Researcher: A phenylalanine stands out on our target, clostridial NADH dehydrogenase subunit E, with several nanobody side chains gathered around its ring.

The target is MKVQICIGSSCHLRGSETIVKTFNRLLKEEKLEAQVELCGSFCMGACSKGVSVKIGENIYHVKPEDAEDFFREVIRKEAAR

The starting nanobody binder is QVQLVESGGGLVQPGGSLRLSCAASGFSFNDENLESMGWFRQAPGQGLEAVAAIDVEDGSTYYADSVKGRFTISRDNSKNTLYLQMNSLRAEDTAVYYCAAILTYRDEEHIIHDYWGQGTLVTVSS

The predicted pose of the binder on its target:
Amino acid sequence: MKVQICIGSSCHLRGSETIVKTFNRLLKEEKLEAQVELCGSFCMGACSKGVSVKIGENIYHVKPEDAEDFFREVIRKEAAR
Amino acid sequence: QVQLVESGGGLVQPGGSLRLSCAASGFSFNDENLESMGWFRQAPGQGLEAVAAIDVEDGSTYYADSVKGRFTISRDNSKNTLYLQMNSLRAEDTAVYYCAAILTYRDEEHIIHDYWGQGTLVTVSS
Repeated sequence: MKVQICIGSSCHLRGSETIVKTFNRLLKEEKLEAQVELCGSFCMGACSKGVSVKIGENIYHVKPEDAEDFFREVIRKEAAR
Repeated sequence: QVQLVESGGGLVQPGGSLRLSCAASGFSFNDENLESMGWFRQAPGQGLEAVAAIDVEDGSTYYADSVKGRFTISRDNSKNTLYLQMNSLRAEDTAVYYCAAILTYRDEEHIIHDYWGQGTLVTVSS
């Protein structure tokens, strides 16, 4: 499955590197690298809610401090299907 | 070595037009690792603003609301060049414009890489 992380945009750029690093680390630790494809995207995200993360047709707004919980609650569950 | 070099900036009157070019080297626009390209701008004293982007996989384009209907992003794969056509220019479009690209290398520790050009100045003034 593809997980697209928004790179760029004015008010939320500062969190995306942390989210990428967190997701990549957790994919390796949980051995999900074959099931999950991390991708960057330049997208016009919402300003105030967090970094835009797209999975299929769903768009989530993830704060860097919530990255581990988001991975476990959304990404890991989708990869287990 | 990935490089992005912008050109085509300059001084233009309100209502005028410019076309920016971004010549890429170190990768091909047909490269399977290329995810997206885009144009960003920074006005004096302001943060970086996304202007337009293209997703390589599905060809979809994105525009800031402030430029919709006036700006068009395009690319010429044979020339390895990204373009931004800017029409009906306004004073608030004055900024340094940057070309950017995202490449993904699955075999690396840092799998998502963003590359940026040096910028080209666009000044819209009477």

Modeller: That is target Phe42. Numbering is sequential along each chain, without an antibody scheme. All structures and binding outcomes here are computed, not measured.

Researcher: Binder Ile102, in CDR3, rests against target Ile7, Gly40, Ser41 and Phe42. So if I introduce p.Ile102Asp, does predicted binding go down?

Modeller: Yes, it drops, and no reliable pose emerges. Burying a charge in this largely nonpolar patch is probably costly.

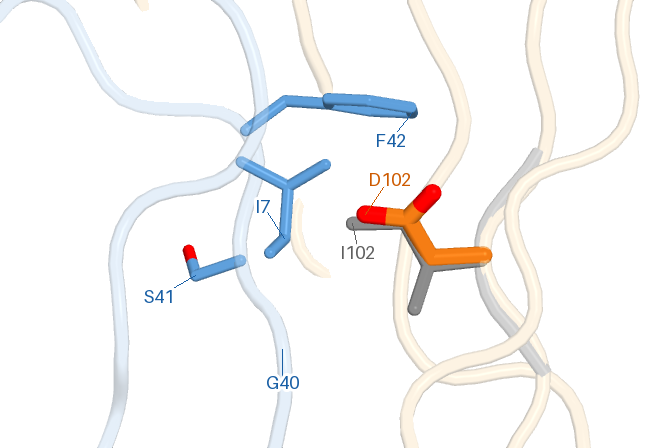
p.Ile102Asp overlaid on the earlier pose, with the old side chain gray, the new orange, and target Ile7, Gly40, Ser41 and Phe42 blue. The close-ups each come from a single predicted structure, whose polar contacts are dashed; the text follows the consensus of the predictions, so the two can differ.

Researcher: Nearby binder Ala100 touches target Phe42. After p.Ala100Val, is binding more or less avid?

Modeller: Less avid, the prediction suggests. Placement becomes uncertain, perhaps because valine crowds the ring.

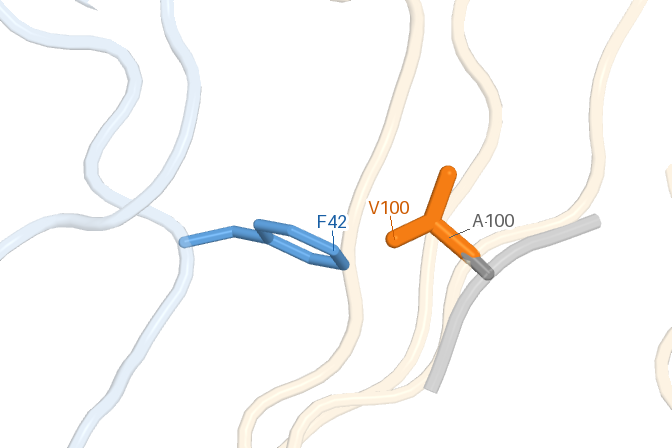
p.Ala100Val beside target Phe42.

Researcher: Binder Glu35, in CDR1, lies against target Cys39. Does p.Glu35Leu leave affinity intact?

Modeller: No, predicted affinity drops, with no dependable pose. This position may need a polar group.

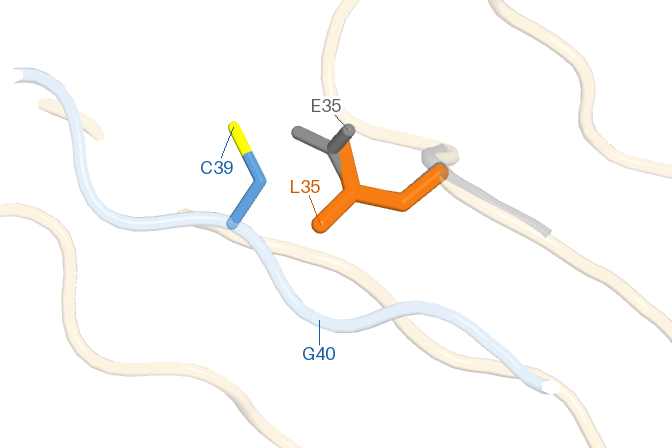
p.Glu35Leu overlaid on the earlier pose, by target Cys39 and Gly40.

Researcher: Binder Ile112, in CDR3, covers target Val20, Cys39 and Gly40. If I introduce p.Ile112Asn, does binding fall?

Modeller: Yes, modelled binding falls, and the arrangement is unclear. An amide probably replaces that hydrophobic cover poorly.

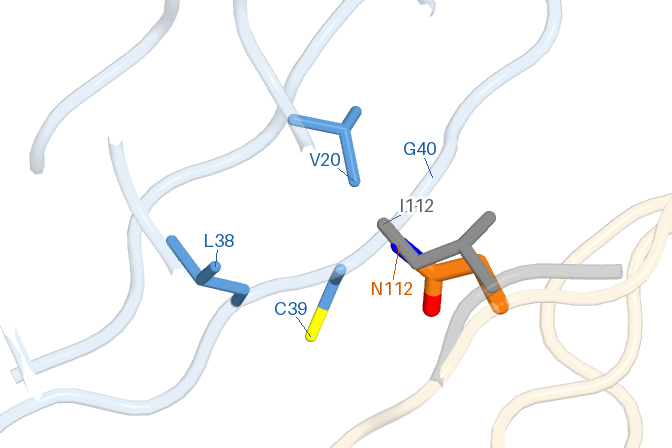
p.Ile112Asn overlaid on the earlier pose, by target Val20, Cys39 and Gly40.

Researcher: Binder Arg106, in CDR3, forms a salt bridge with target Glu37. Is binding tighter or looser after p.Arg106Tyr?

Modeller: Apparently neither; predicted binding looks unchanged. Tyrosine leans on target Glu37 and hydrogen-bonds to it and the Leu38 backbone, plausibly compensating for the bridge. Arginine stays.

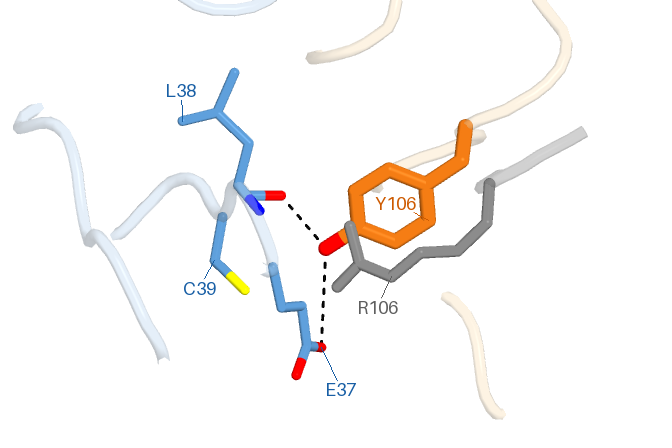
p.Arg106Tyr with target Glu37 and Leu38.

Researcher: Binder Ile111, in the same loop, contacts target Leu38. Does p.Ile111His preserve affinity?

Modeller: Yes, computed affinity is essentially intact. Histidine finds no lasting contact, suggesting that this packing is dispensable. The starting sequence remains the working design.

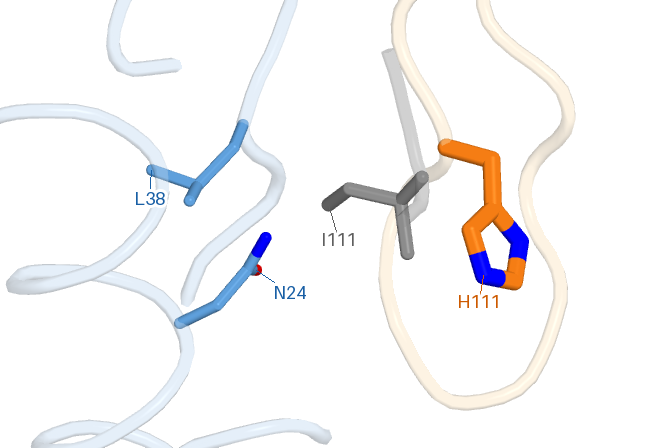
p.Ile111His near target Asn24 and Leu38.

Researcher: Neighbouring binder His110 only grazes target Lys21. If I introduce p.His110Tyr, does binding go down?

Modeller: No, predicted binding goes up, and the substitution enters the working design. Tyrosine meets target Leu27, Glu37 and Leu38 and hydrogen-bonds to the Val36 backbone, while its own backbone bonds to Asn24. Its hydroxyl-tipped ring seems to bridge helix and strand. Binder Thr104 also gains contacts with target Cys39 and Gly40, though binder Arg106 loses its salt bridge.

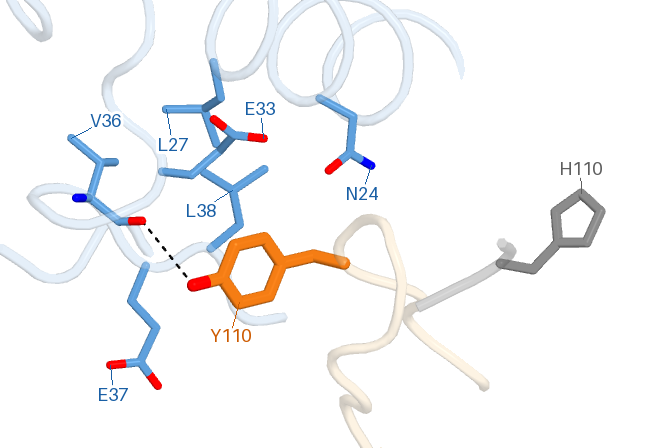
p.His110Tyr, the old binder overlaid on the new pose, with target Asn24, Leu27, Val36, Glu37 and Leu38.

Researcher: Binder Ser60, in CDR2, brushes target Cys43. After p.Ser60Arg, is binding more or less avid?

Modeller: Apparently neither, as modelled, so serine stays. Arginine pairs with target Glu57 but approaches target Lys54, so attraction and repulsion may cancel.

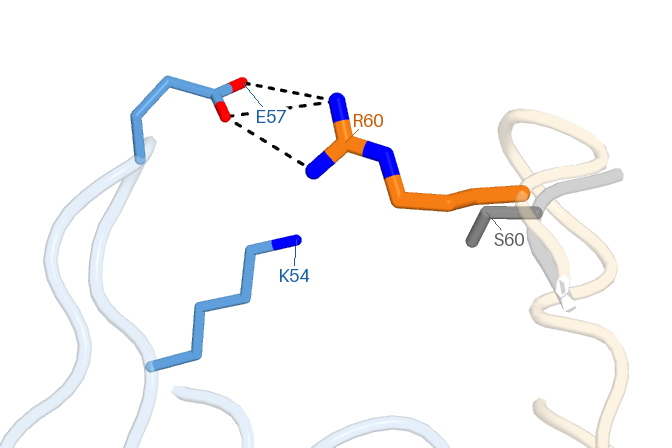
p.Ser60Arg with target Lys54 and Glu57.

Researcher: Back at binder Glu35, against target Cys39, does p.Glu35Asn leave affinity unchanged?

Modeller: No, predicted affinity actually increases, and asparagine is carried forward. It keeps that contact and hydrogen-bonds to the target's Gly40 backbone. An amide can donate a hydrogen bond, unlike glutamate or leucine, which may explain the preference.

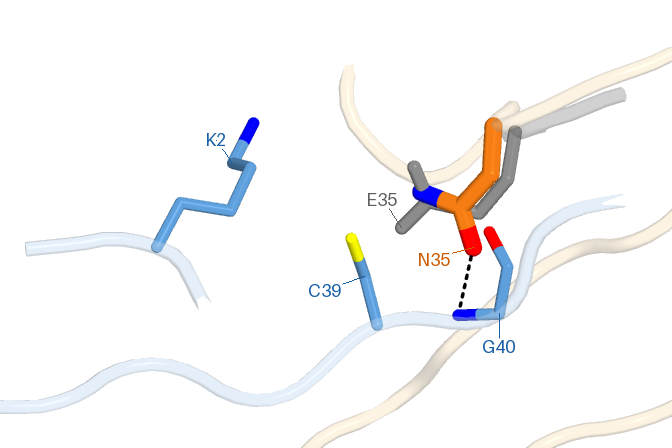
p.Glu35Asn beside target Cys39 and Gly40.

Researcher: Binder Ser36, also in CDR1, sits against target Ser41 and Phe42. If I introduce p.Ser36Gln, does binding weaken?

Modeller: No, computed binding strengthens, and the working design takes glutamine. It retains both contacts and adds a hydrogen bond to the target's Phe42 backbone, probably thanks to its longer reach.

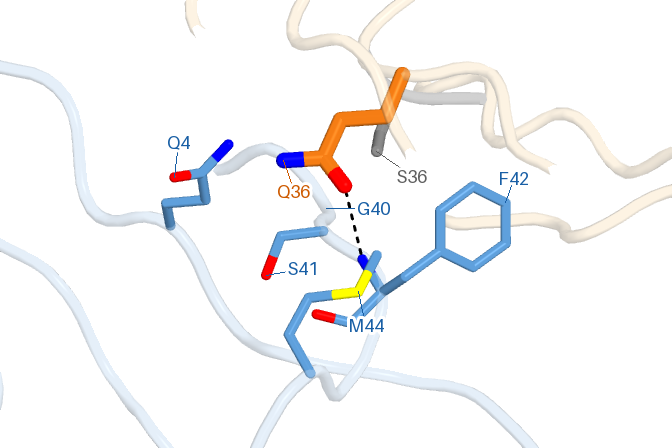
p.Ser36Gln with target Ser41 and Phe42.

Researcher: Binder Tyr110 engages target Asn24, Leu27 and Val36 through Leu38. Is binding tighter or looser after p.Tyr110Leu?

Modeller: Far looser, the prediction suggests. Leucine touches only target Asn24 and Leu38, without the hydrogen bonds, though binder Arg106 regains its bridge. Hydrophobicity alone apparently cannot replace tyrosine's reach and hydroxyl.

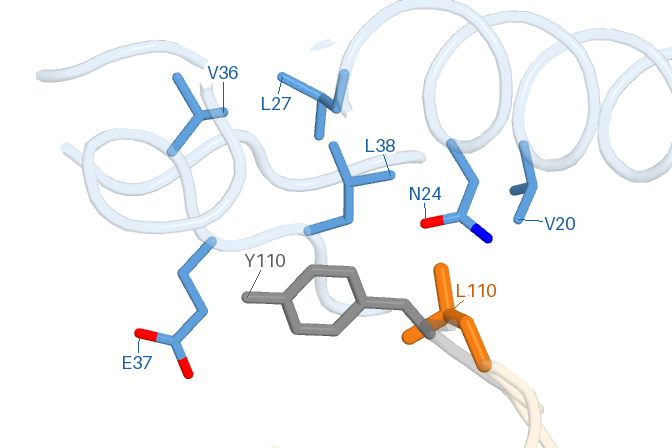
p.Tyr110Leu with target Asn24, Leu27, Val36 and Leu38.

Researcher: Binder Ala101, in CDR3, scarcely reaches target Phe42. Does p.Ala101Arg leave affinity intact?

Modeller: No, predicted affinity drops sharply. There is no trustworthy pose to explain it, but a long, charged side chain may disrupt the loop's base.

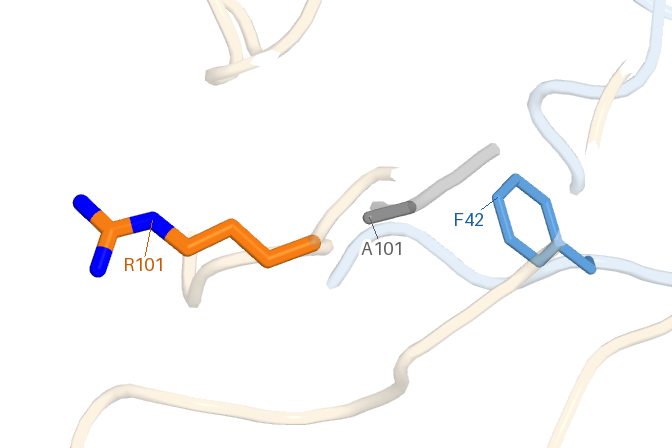
p.Ala101Arg near target Phe42.

Researcher: Binder Ile102 still meets target Ile7 and Gly40 through Phe42. If I introduce p.Ile102Val, does binding go down?

Modeller: No, modelled binding holds steady. Valine gives up only target Ser41, and its similar branched, nonpolar shape seems sufficient. Isoleucine stays.

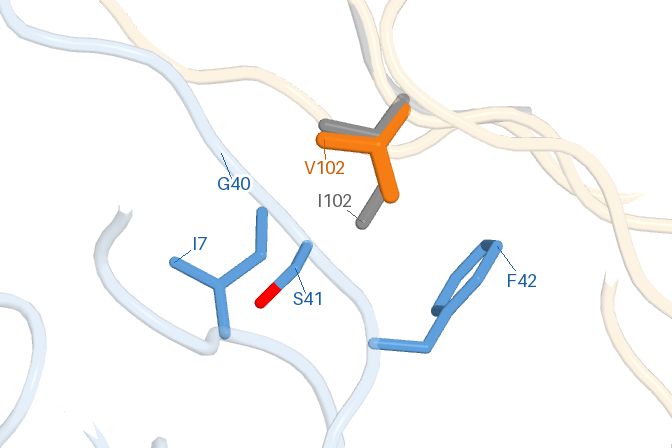
p.Ile102Val with target Ile7, Gly40, Ser41 and Phe42.

Researcher: Binder Met37, in CDR1, skims target Phe42. After p.Met37Leu, is binding more or less avid?

Modeller: Neither, by this round's prediction, so methionine remains. Leucine's contact is equally marginal, which probably explains why.

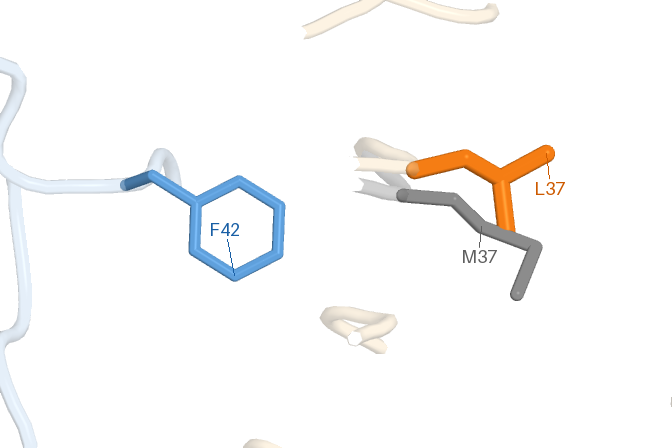
p.Met37Leu near target Phe42.

Researcher: Returning to binder Ile102, on target Ile7 and Gly40 through Phe42, does p.Ile102Leu preserve affinity?

Modeller: No, predicted affinity falls steeply. Leucine touches the same residues, but binder Asn35, Glu57 and Ile112 lose packing against target Gly40, Lys2 and Cys39, respectively. Isoleucine and valine branch at the beta carbon; branching farther out may displace the surrounding interface.

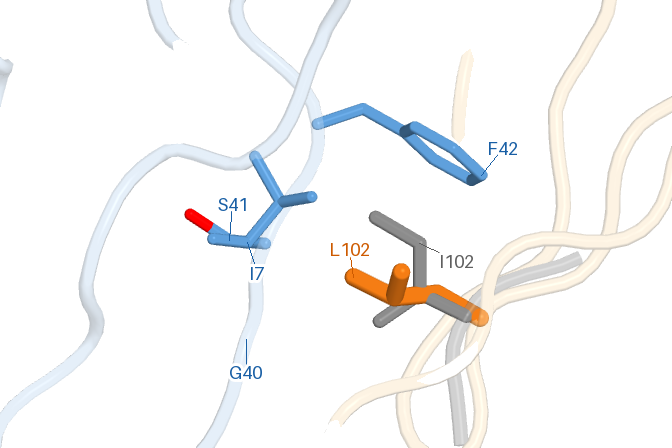
p.Ile102Leu with target Ile7, Gly40, Ser41 and Phe42.

Researcher: Binder Gly38, in CDR1, hardly contacts target Phe42. If I introduce p.Gly38Met, does binding fall?

Modeller: Yes, computed binding falls a long way. Methionine reaches target Phe42 and Met44, but binder Asn35 and Asp114 lose packing against target Gly40 and Ile7, respectively. The added bulk may wedge the surfaces apart.

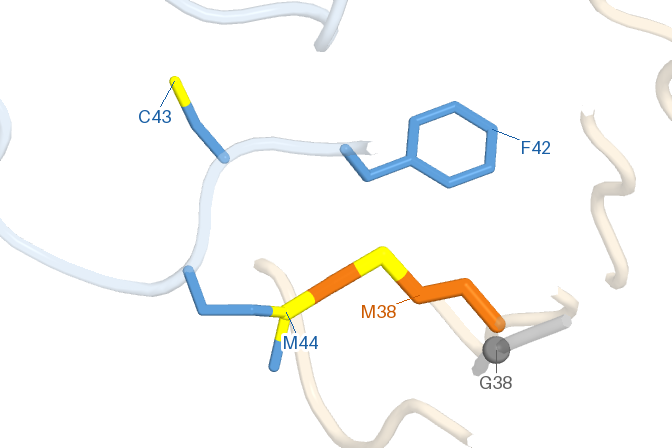
p.Gly38Met with target Phe42 and Met44.

Researcher: Binder Glu109, in CDR3, rests on target Asn24 and forms a salt bridge with Lys28. Is binding tighter or looser after p.Glu109Thr?

Modeller: Much looser, as predicted. Threonine loses the bridge and only grazes target Asn24, while binder Tyr110 loses its hold on target Asn24 and Leu27. Glutamate's length and charge probably secure the loop against the helix.

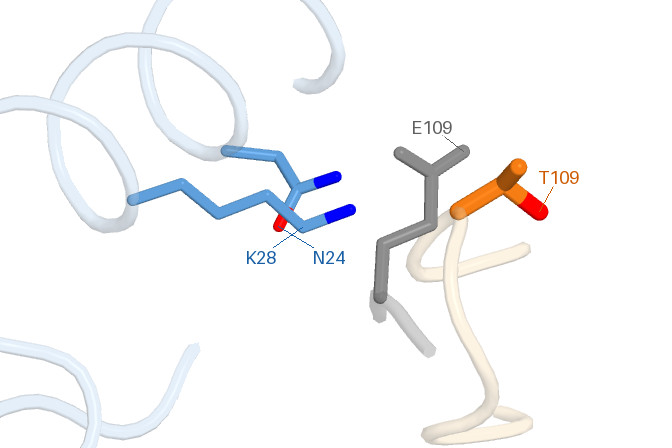
p.Glu109Thr with target Asn24 and Lys28.

Researcher: Which design comes out best overall?

Modeller: The one carrying p.His110Tyr, p.Glu35Asn and p.Ser36Gln. Its interface is confidently modelled, and its predicted binding is far better than the start's.

Its sequence is QVQLVESGGGLVQPGGSLRLSCAASGFSFNDENLNQMGWFRQAPGQGLEAVAAIDVEDGSTYYADSVKGRFTISRDNSKNTLYLQMNSLRAEDTAVYYCAAILTYRDEEYIIHDYWGQGTLVTVSS

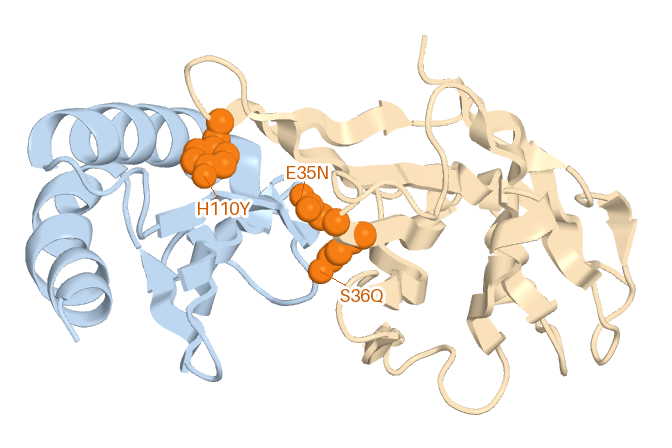
The final complex, target pale blue and binder pale orange, with substituted side chains as orange spheres.

Researcher: What does this target want from a binder?

Modeller: The predictions favor a close nonpolar fit over target Phe42, Ile7 and Val20, supplied by the binder's small Ala100, beta-branched isoleucine or valine at 102, and hydrophobic Ile112. They reward hydrogen bonds to the target's backbone from binder Asn35, Gln36 and Tyr110, and favor acidic binder Glu109 facing target Lys28.

Binder positions 37, 60, 106 and 111 each tolerate the one alternative tried. The predictions disfavor added bulk at binder positions 38, 100 and 101, polar replacements at 102 and 112, threonine at 109, and leucine at 35, 102 or 110. A new contact seems most useful when it leaves the central packing in place.